A binder at this site faces a mixed surface: hydrophobic side chains lie among arginines, so covering the nonpolar parts means coming close to positive charges that need water or a partner. The target was the Escherichia coli DNA primase/helicase Gp4 N-terminal bacteriophage T7-like domain-containing protein, possibly just one domain of it.

Target sequence: MHTKTNTTHARSYILAVVKAAEGQWPLILPRLVIDVPPVGQGGPCPACGGDDRFTFDDKEGRGTFICRKCPDETDAYYQAGDGLELVRRVASVRFGSPVSTYQAARLVGNVLGIVEATPTQGAI

Starting 68-residue minibinder: QYRYDNERNYRFFASLFPGNERRLRAFMAAVRERARAQGIPDSISDEELFARFPAEALELYEAFLAAQ

Modelled complex:
């Protein structure tokens, strides 16, 4: 249990954005200047730049991908992810510092036009 | 081949302010102020500025979102 982040707002917003993004990832990603190959085709990874190591398969409209070159940290969670994770990785590269899942959700929410209520401690 | 060219970096940051040119310009001005404090000259282009983004750029972006 991690008690340092008691932000129901952040979790609720992330879930709302992921739900709204379902089926929309091929439209969202270009709006953020994140280039992916056509579904099912290999190509360069938009995060690491690896040639022909990246596949965007968009399973169930969730923006899923795999990159076989992205990093050597651990294969379990660095090789694959959903569309929100892809945005988080690319944004981390662009900002030159780690981007959180919540921050990535705000980027996607801006693209989708989902107005975020002003977060407050204890907002429900 | 290289998707990180300066023009694409600029377009990415511009895409963070969809339909809000006033806020994009305000954000760019704030980035320039932080860049000056870190020794990055005003003479570099906007595209190169974003390639050398100030260390606090993410916090600055979040502050701009919250100020709406």
């Amino acid at each position: 249990m991690h008690t340092k982040t008691n932000t129901t707002h952040a979790r609720s917003y992330i879930l709302a954005v992921v739900k709204a993004a379902e089926g929309q990832w091929p439209l969202i990603l270009p709006r953020l200047v994140i280039d992916v190959p056509p579904v099912g085709q290999g190509g360069p990874c938009p995060a690491c730049g690896g040639d022909d190591r990246f596949t965007f398969d968009d399973k169930e409209g969730r923006g899923t991908f795999i990159c076989r070159k992205c990093p050597d940290e651990t294969d379990a969670y660095y090789q694959a992810g959903d569309g929100l994770e892809l945005v988080r990785r690319v944004a981390s590269v662009r900002f030159g510092s780690p981007v959180s899942t919540y921050q990535a959700a705000r980027l996607v929410g801006n693209v989708l036009g989902i107005v975020e209520a002003t977060p407050t401690q204890g907002a429900i | 081949q290289y998707r990180y060219d300066n023009e694409r970096n600029y377009r990415f940051f511009a895409s963070l302010f969809p339909g809000n040119e006033r806020r994009l310009r305000a954000f760019m001005a704030a980035v320039r102020e932080r860049a000056r404090a870190q020794g990055i000259p005003d003479s570099i282009s906007d595209e190169e500025l974003f390639a050398r983004f100030p260390a606090e750029a993410l916090e600055l972006y979040e502050a701009f979102l919250a100020a709406q």

All structures and binding outcomes here were predicted in silico, and none was measured. The binder began with helices 1 and 4 against the target, around the target's Phe95. Each mutant was made from the best design so far, the incumbent, and compared with it. Mutated residues always belong to the binder, and the partners they touch belong to the target.

## Mutant 1

The mutations were Tyr2 to Ser, Leu58 to Phe, Glu62 to Gln and Ala66 to Asp. Tyr2 had no stable partner. On helix 4, Leu58 lay against Phe95, Val99 and Gln103, Glu62 touched Gln103 and formed a salt bridge with Arg106, and Ala66 grazed Arg106.

This binder was predicted to engage the target more tightly than the starting design, and became the incumbent. In a shifted pose, Phe58 kept the leucine's partners and reached Leu107, Gln62 hydrogen-bonded to Arg106, and Asp66 took over the salt bridge. Ser2 made no lasting contact. The binder's Phe12 lost Ala91, and its Arg8 came close to the like-charged Arg94. A larger hydrophobic side chain and two polar partners for Arg106 may have outweighed those costs, though no mutation was tested alone.

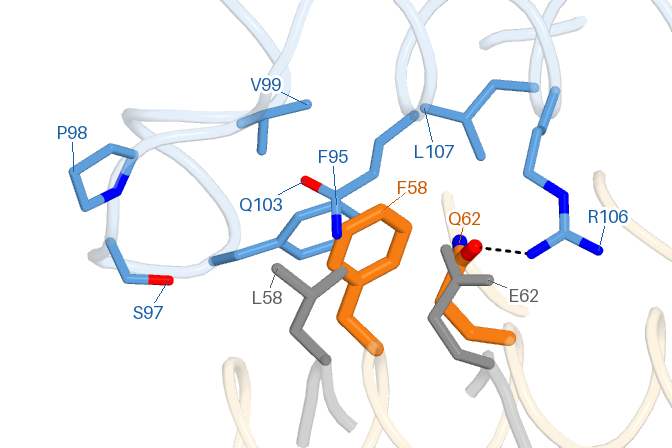
Leu58 to Phe and Glu62 to Gln near target Phe95, Val99, Gln103 and Arg106, with old side chains gray, new ones orange and target residues blue. Here and below, any dashes link polar atoms that lie close in one sampled model; some don't hold up in repeat predictions, and the text doesn't count them.

## Mutant 2

Helix 1 received Ser15 to Val and Phe17 to Pro. Ser15 had hydrogen-bonded to the backbone of Arg31, while Phe17 had no regular partner.

With these introduced, predicted affinity fell sharply, and the complex could not be modelled reliably. Valine lacks the hydroxyl for that bond, and proline may have distorted the helix.

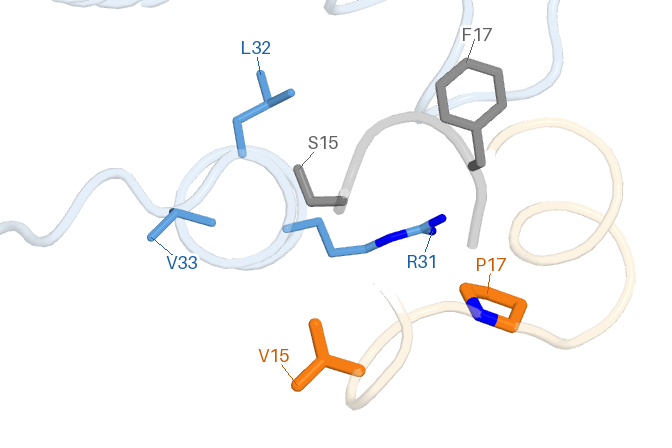
Ser15 to Val and Phe17 to Pro, overlaid on the earlier pose near target Arg31, Leu32 and Val33.

## Mutant 3

This mutant combined Arg11 to Trp, Leu16 to Asn, Glu59 to Ser and Tyr61 to Arg. Arg11 had rested on Val33. Leu16 and Tyr61 had each touched Leu107 and hydrogen-bonded to Asn110, the leucine through its backbone. Glu59 had no stable partner.

The predicted binding outlook was strongly negative, with no trustworthy pose. Replacing both residues over Leu107 with polar ones plausibly cost a hydrophobic contact.

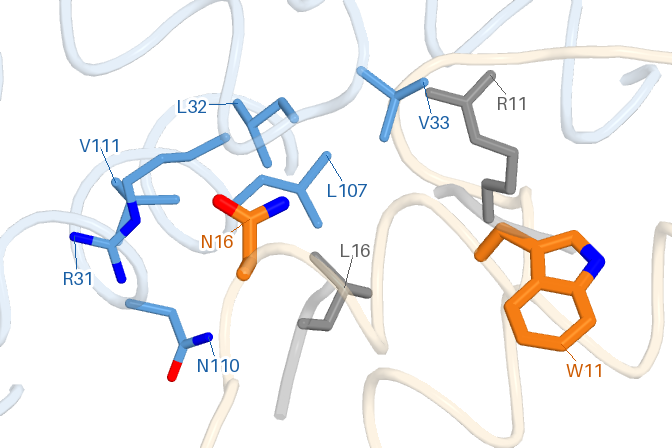
Leu16 to Asn and Arg11 to Trp, overlaid on the earlier pose near target Val33, Leu107 and Asn110.

## Mutant 4

Pro18 to Gly altered a loop, and Arg23 to Ala and Ala30 to Arg altered helix 2. None of the old residues touched the target consistently.

The variant was predicted to bind far better, and replaced the incumbent. The new residues also stayed off the target, but elsewhere the binder's Phe12 regained Ala91, its Phe50 met Phe95, and its Phe58 lost Leu107. The effect appeared indirect: a more flexible loop might have let the helices settle differently, but the contacts did not establish a cause.

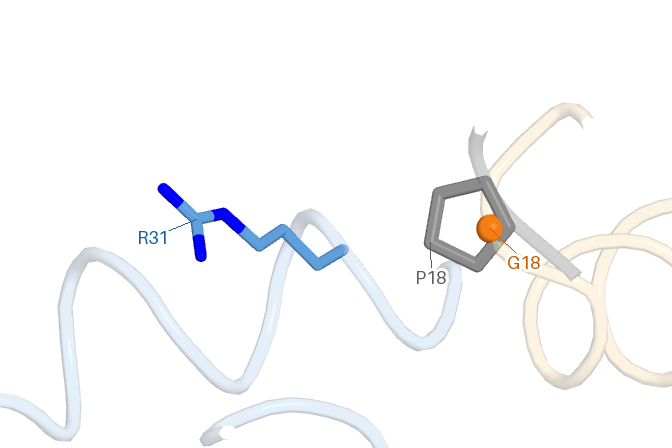
Pro18 to Gly, with target Arg31.

## Mutant 5

Helix 1 took Asn9 to Gln, Phe12 to Leu, Phe13 to Met and Leu16 to Ile. Asn9 had touched Arg94, and Phe12 had nestled among Leu32, Ala91, Arg94 and Phe95. Phe13 had met Phe95, while Leu16 had contacted Leu107 and Asn110.

The variant bound much worse in the prediction, and its placement was uncertain. Although each substitution looked conservative, together they removed two aromatic rings from around Phe95, suggesting that shape mattered as well as hydrophobicity.

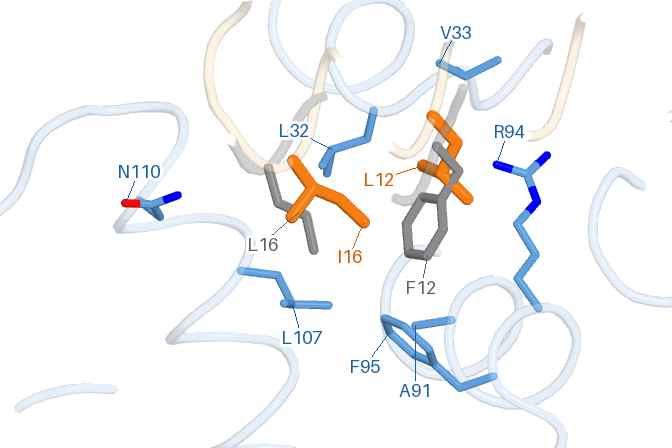
Phe12 to Leu and Leu16 to Ile, overlaid on the earlier pose near target Leu32, Phe95 and Leu107.

## Mutant 6

The mutations were Arg8 to Lys, Arg11 to His and Leu65 to Ile. Arg8 had lain against Arg94 despite their shared charge, and Arg11 against Val33. Leu65 had touched Arg106 and hydrogen-bonded to it through the main chain.

Applied to the incumbent, these strongly disfavored predicted binding and left no dependable pose. Lysine kept the positive charge beside Arg94, histidine shortened the reach toward Val33, and beta-branched isoleucine suits helices less well than leucine. The cause remained unresolved.

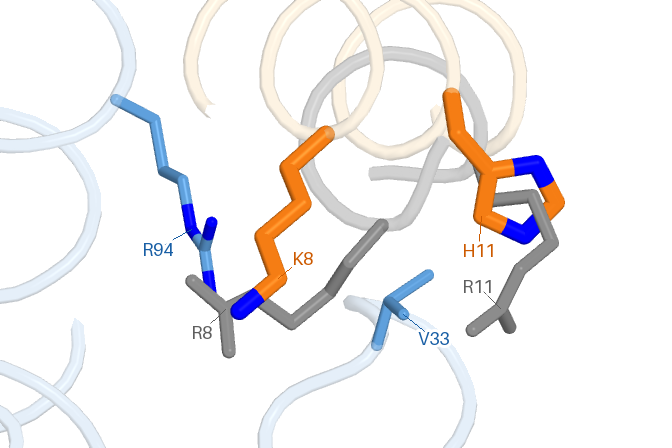
Arg8 to Lys and Arg11 to His, with target Val33 and Arg94.

## Mutant 7

Ser15 to Thr came with Arg22 to Ala and Phe64 to Tyr. Only Ser15 had a regular partner, the backbone of Arg31.

This binder was predicted to engage the target less tightly than the incumbent. Thr15 merely brushed Arg31 and Val33, the other new residues stayed clear, and the binder's Phe12 picked up Val33. The hydrogen bond vanished although a hydroxyl remained, perhaps because the added methyl group misaligned it.

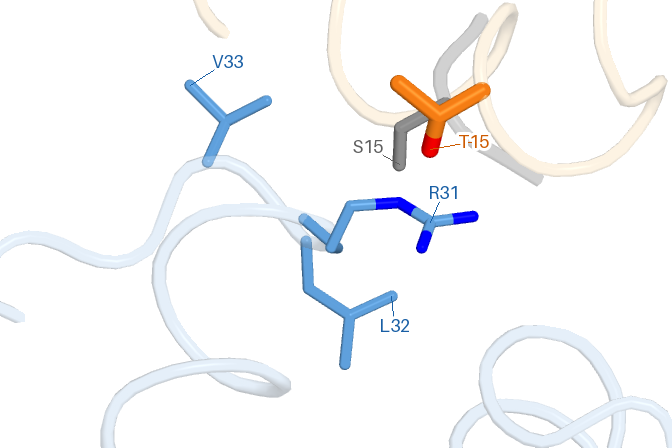
Ser15 to Thr, with target Arg31, Leu32 and Val33.

## Mutant 8

Asp5 to Glu and Asn6 to Gln lengthened two helix 1 side chains, neither of which had a stable partner.

With these introduced, predicted affinity rose, and the mutant became the incumbent. Neither new residue engaged the target, so contacts did not explain the gain. Glutamate and glutamine generally favor helices more than their shorter counterparts, and may have steadied helix 1.

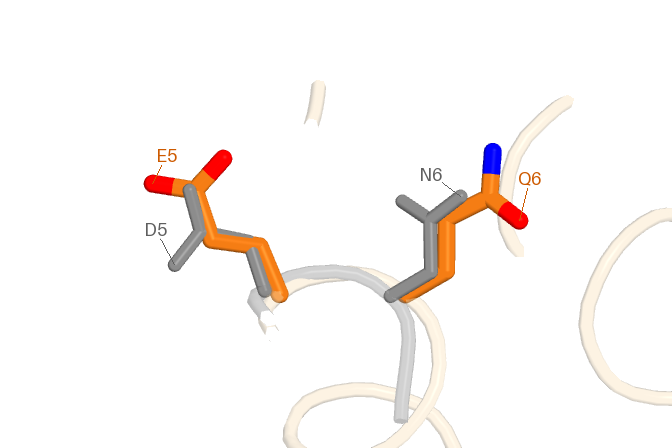
Asp5 to Glu and Asn6 to Gln, with no target residue near enough to draw.

## Mutant 9

Helix 4 received Ala55 to Glu and Phe58 to Lys. Ala55 had shared a backbone-to-backbone hydrogen bond with Phe95, and Phe58 had covered Phe95, Val99 and Gln103.

The computed outlook for binding was strongly negative. Glu55 lost the backbone bond and only skimmed Ser97. Lys58 still touched Phe95 and hydrogen-bonded to Ser97 and the backbone of Pro98, but gave up Val99 and Gln103. The new polar bonds apparently could not repay these losses.

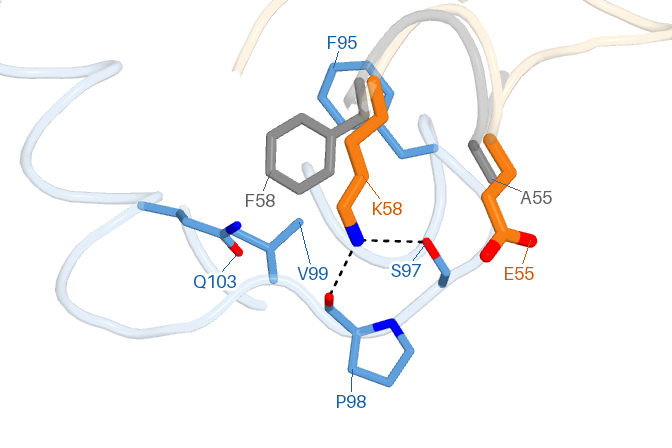
Phe58 to Lys and Ala55 to Glu, with target Phe95, Ser97, Pro98, Val99 and Gln103.

## Mutant 10

This mutant carried Phe13 to Leu, Phe50 to Leu, Pro54 to Leu and Phe58 to Tyr. All the old residues had touched Phe95, and Phe58 had also met Val99 and Gln103.

The variant was expected to bind far worse, and no convincing pose emerged. Reshaping so much of the pocket around Phe95 probably spoiled its fit, though the share of each mutation was unknown.

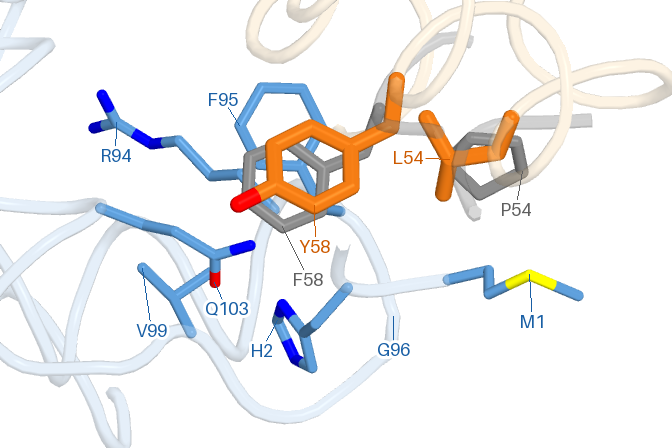
Phe58 to Tyr and Pro54 to Leu, with target residues including Phe95, Gly96, Val99 and Gln103.

## Mutant 11

The mutations were Leu16 to Phe, Phe58 to Asn and Leu65 to Ile. Leu16 had contacted Leu107 and Asn110; Phe58 had covered Phe95, Val99 and Gln103; and Leu65 had leaned on Arg106.

The modelled variant bound much worse, in a shifted pose. Phe16 spread across Phe95, Gln103 and Leu107, and Ile65 moved to Tyr102. Asn58 retained Phe95 and hydrogen-bonded to Ser97, Gln103 and the backbone of Pro98. The binder's Arg8, Phe12 and Ser15 found new partners, but the Arg11 contact with Val33, the Ser15 bond to Arg31 and the Asp66 salt bridge with Arg106 disappeared. The rearrangement seemingly cost more than the new contacts supplied.

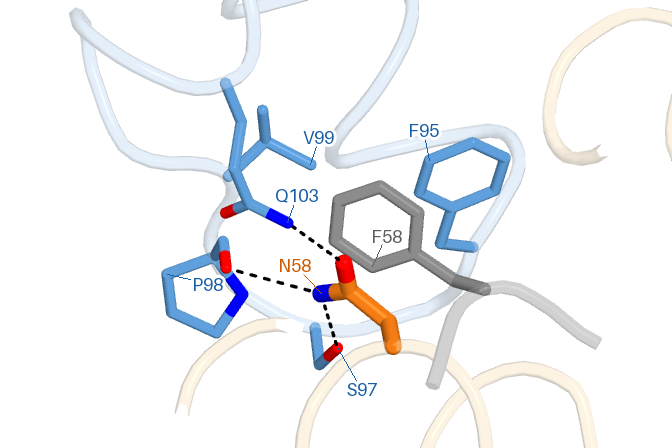
Phe58 to Asn, with target Phe95, Ser97, Pro98, Val99 and Gln103.

## Mutant 12

Helix 1 took Asn9 to Trp, Phe12 to Tyr and Ser15 to Tyr. Asn9 had hydrogen-bonded to Arg94, Phe12 had sat among Leu32, Ala91, Arg94 and Phe95, and Ser15 had bonded to the Arg31 backbone.

These mutations heavily disfavored modelled binding, and the binder could not be placed with confidence. Bulky rings replacing small hydrogen-bonding residues may have crowded the interface, and the Tyr12 hydroxyl may have been costly to bury.

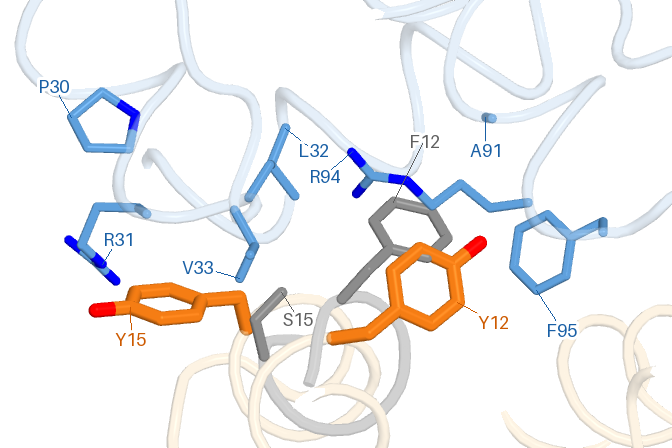
Phe12 to Tyr and Ser15 to Tyr, overlaid on the earlier pose near target Arg31, Leu32, Arg94 and Phe95.

## Mutant 13

Arg8 to Glu was combined with Tyr61 to Gln and Asp66 to Tyr. Arg8 had adjoined Arg94, Tyr61 had lightly touched Leu107 and Asn110, and Asp66 had paired with Arg106.

This binder was predicted to engage the target far less tightly than the incumbent, with no reliable pose. Glutamate might have complemented Arg94, but any such benefit was hidden, possibly by removal of the acid facing Arg106.

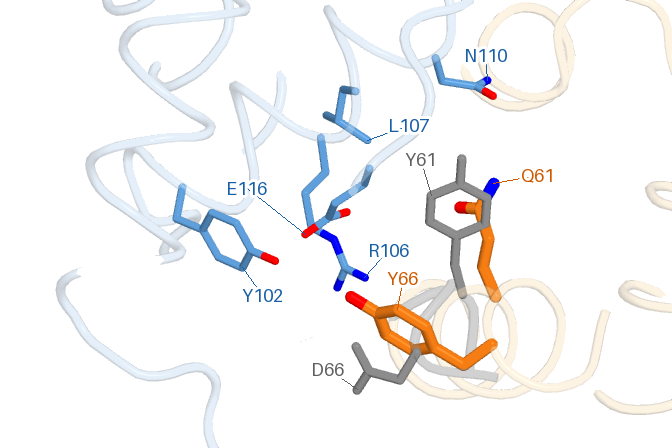
Asp66 to Tyr and Tyr61 to Gln, overlaid on the earlier pose near target Arg106, Leu107 and Asn110.

## Mutant 14

The mutations were Ser15 to Arg and Leu65 to Met. Ser15 had bonded to the Arg31 backbone, and Leu65 had rested on Arg106.

With this pair introduced, computed affinity fell. Met65 kept the Arg106 contact and added a hydrogen bond through its own backbone, while the binder's Phe12 gained Val33. Arg15 lay against Arg31 without the serine's bond, and that loss, together with charge repulsion, was the likelier cause.

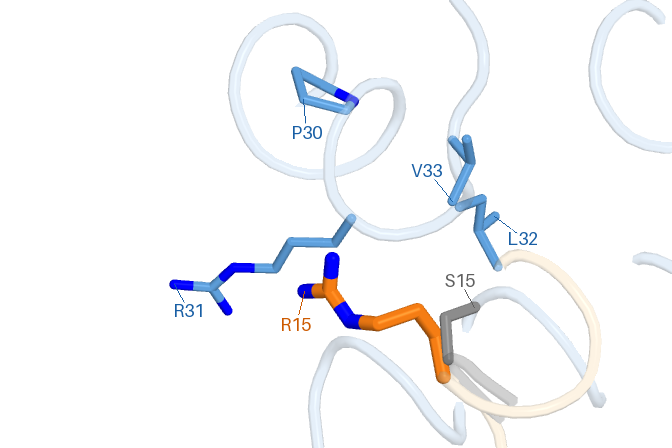
Ser15 to Arg, with target Pro30, Arg31, Leu32 and Val33.

## Mutant 15

This mutant combined Tyr4 to Glu, Ser15 to Ile, Gly18 to Pro and Glu47 to Ala. Only Ser15 had held a steady contact, with the Arg31 backbone.

The predicted outlook was strongly negative, and the pose was indeterminate. Isoleucine could not supply the serine's hydrogen bond, and restoring Pro18 may have undone part of the gain from mutant 4.

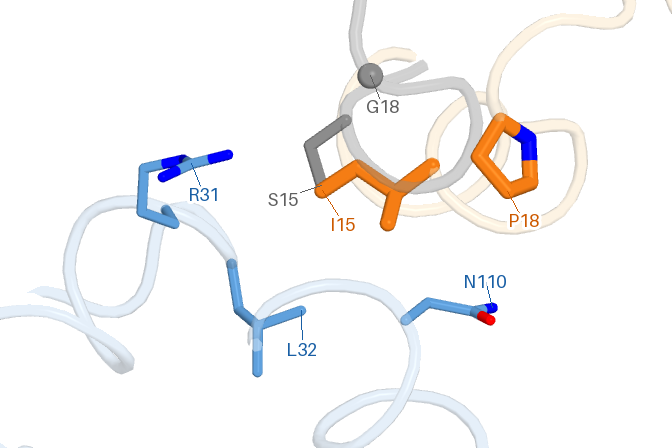
Ser15 to Ile and Gly18 to Pro, with target Arg31, Leu32 and Asn110.

## Mutant 16

The mutations were Phe13 to Tyr and Ala55 to His. Phe13 had pressed against Phe95, and Ala55 had bonded to it backbone to backbone.

The variant was predicted to bind far worse, and gave no credible pose. Both mutations added bulk and polarity beside Phe95, which may have prevented close approach.

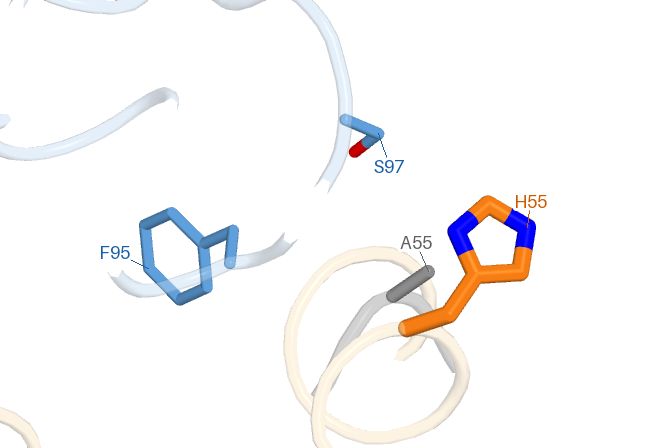
Ala55 to His, with target Phe95 and Ser97.

## What the predictions favored

The best design was mutant 8, which also carried the mutations of mutants 1 and 4. It was predicted to bind far better than the starting design, with a confidently modelled interface.

Final sequence: QSRYEQERNYRFFASLFGGNERALRAFMARVRERARAQGIPDSISDEELFARFPAEAFELYQAFLDAQ

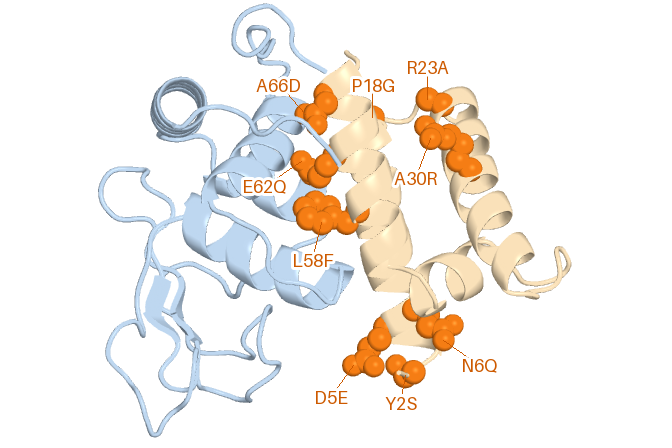
The final complex, with the target pale blue, the binder pale orange and side chains that differ from the start as orange spheres.

The predictions favored a close hydrophobic enclosure for the target's Phe95, built from the binder's Phe12, Phe13, Phe50, Pro54 and Phe58, with a small Ala55 bonding through its backbone. Phe12 also reached the target's Leu32 and Ala91, Phe58 reached Val99, and Leu16 covered Leu107. At the rim, the favored binder residues were Ser15 for the Arg31 backbone, Asn9 for Arg94, Arg11 over Val33, and Leu65 with an acidic Asp66 for Arg106. Away from the interface, the improved designs carried a glycine in the loop after helix 1 and helix-friendly residues early in that helix.

Because mutations always came in groups, these preferences remained inferences. The predictions argued against polar replacements for Phe58, swapping the rings around Phe95 for aliphatic or hydroxylated side chains, enlarging Ala55, and putting anything larger than serine at position 15.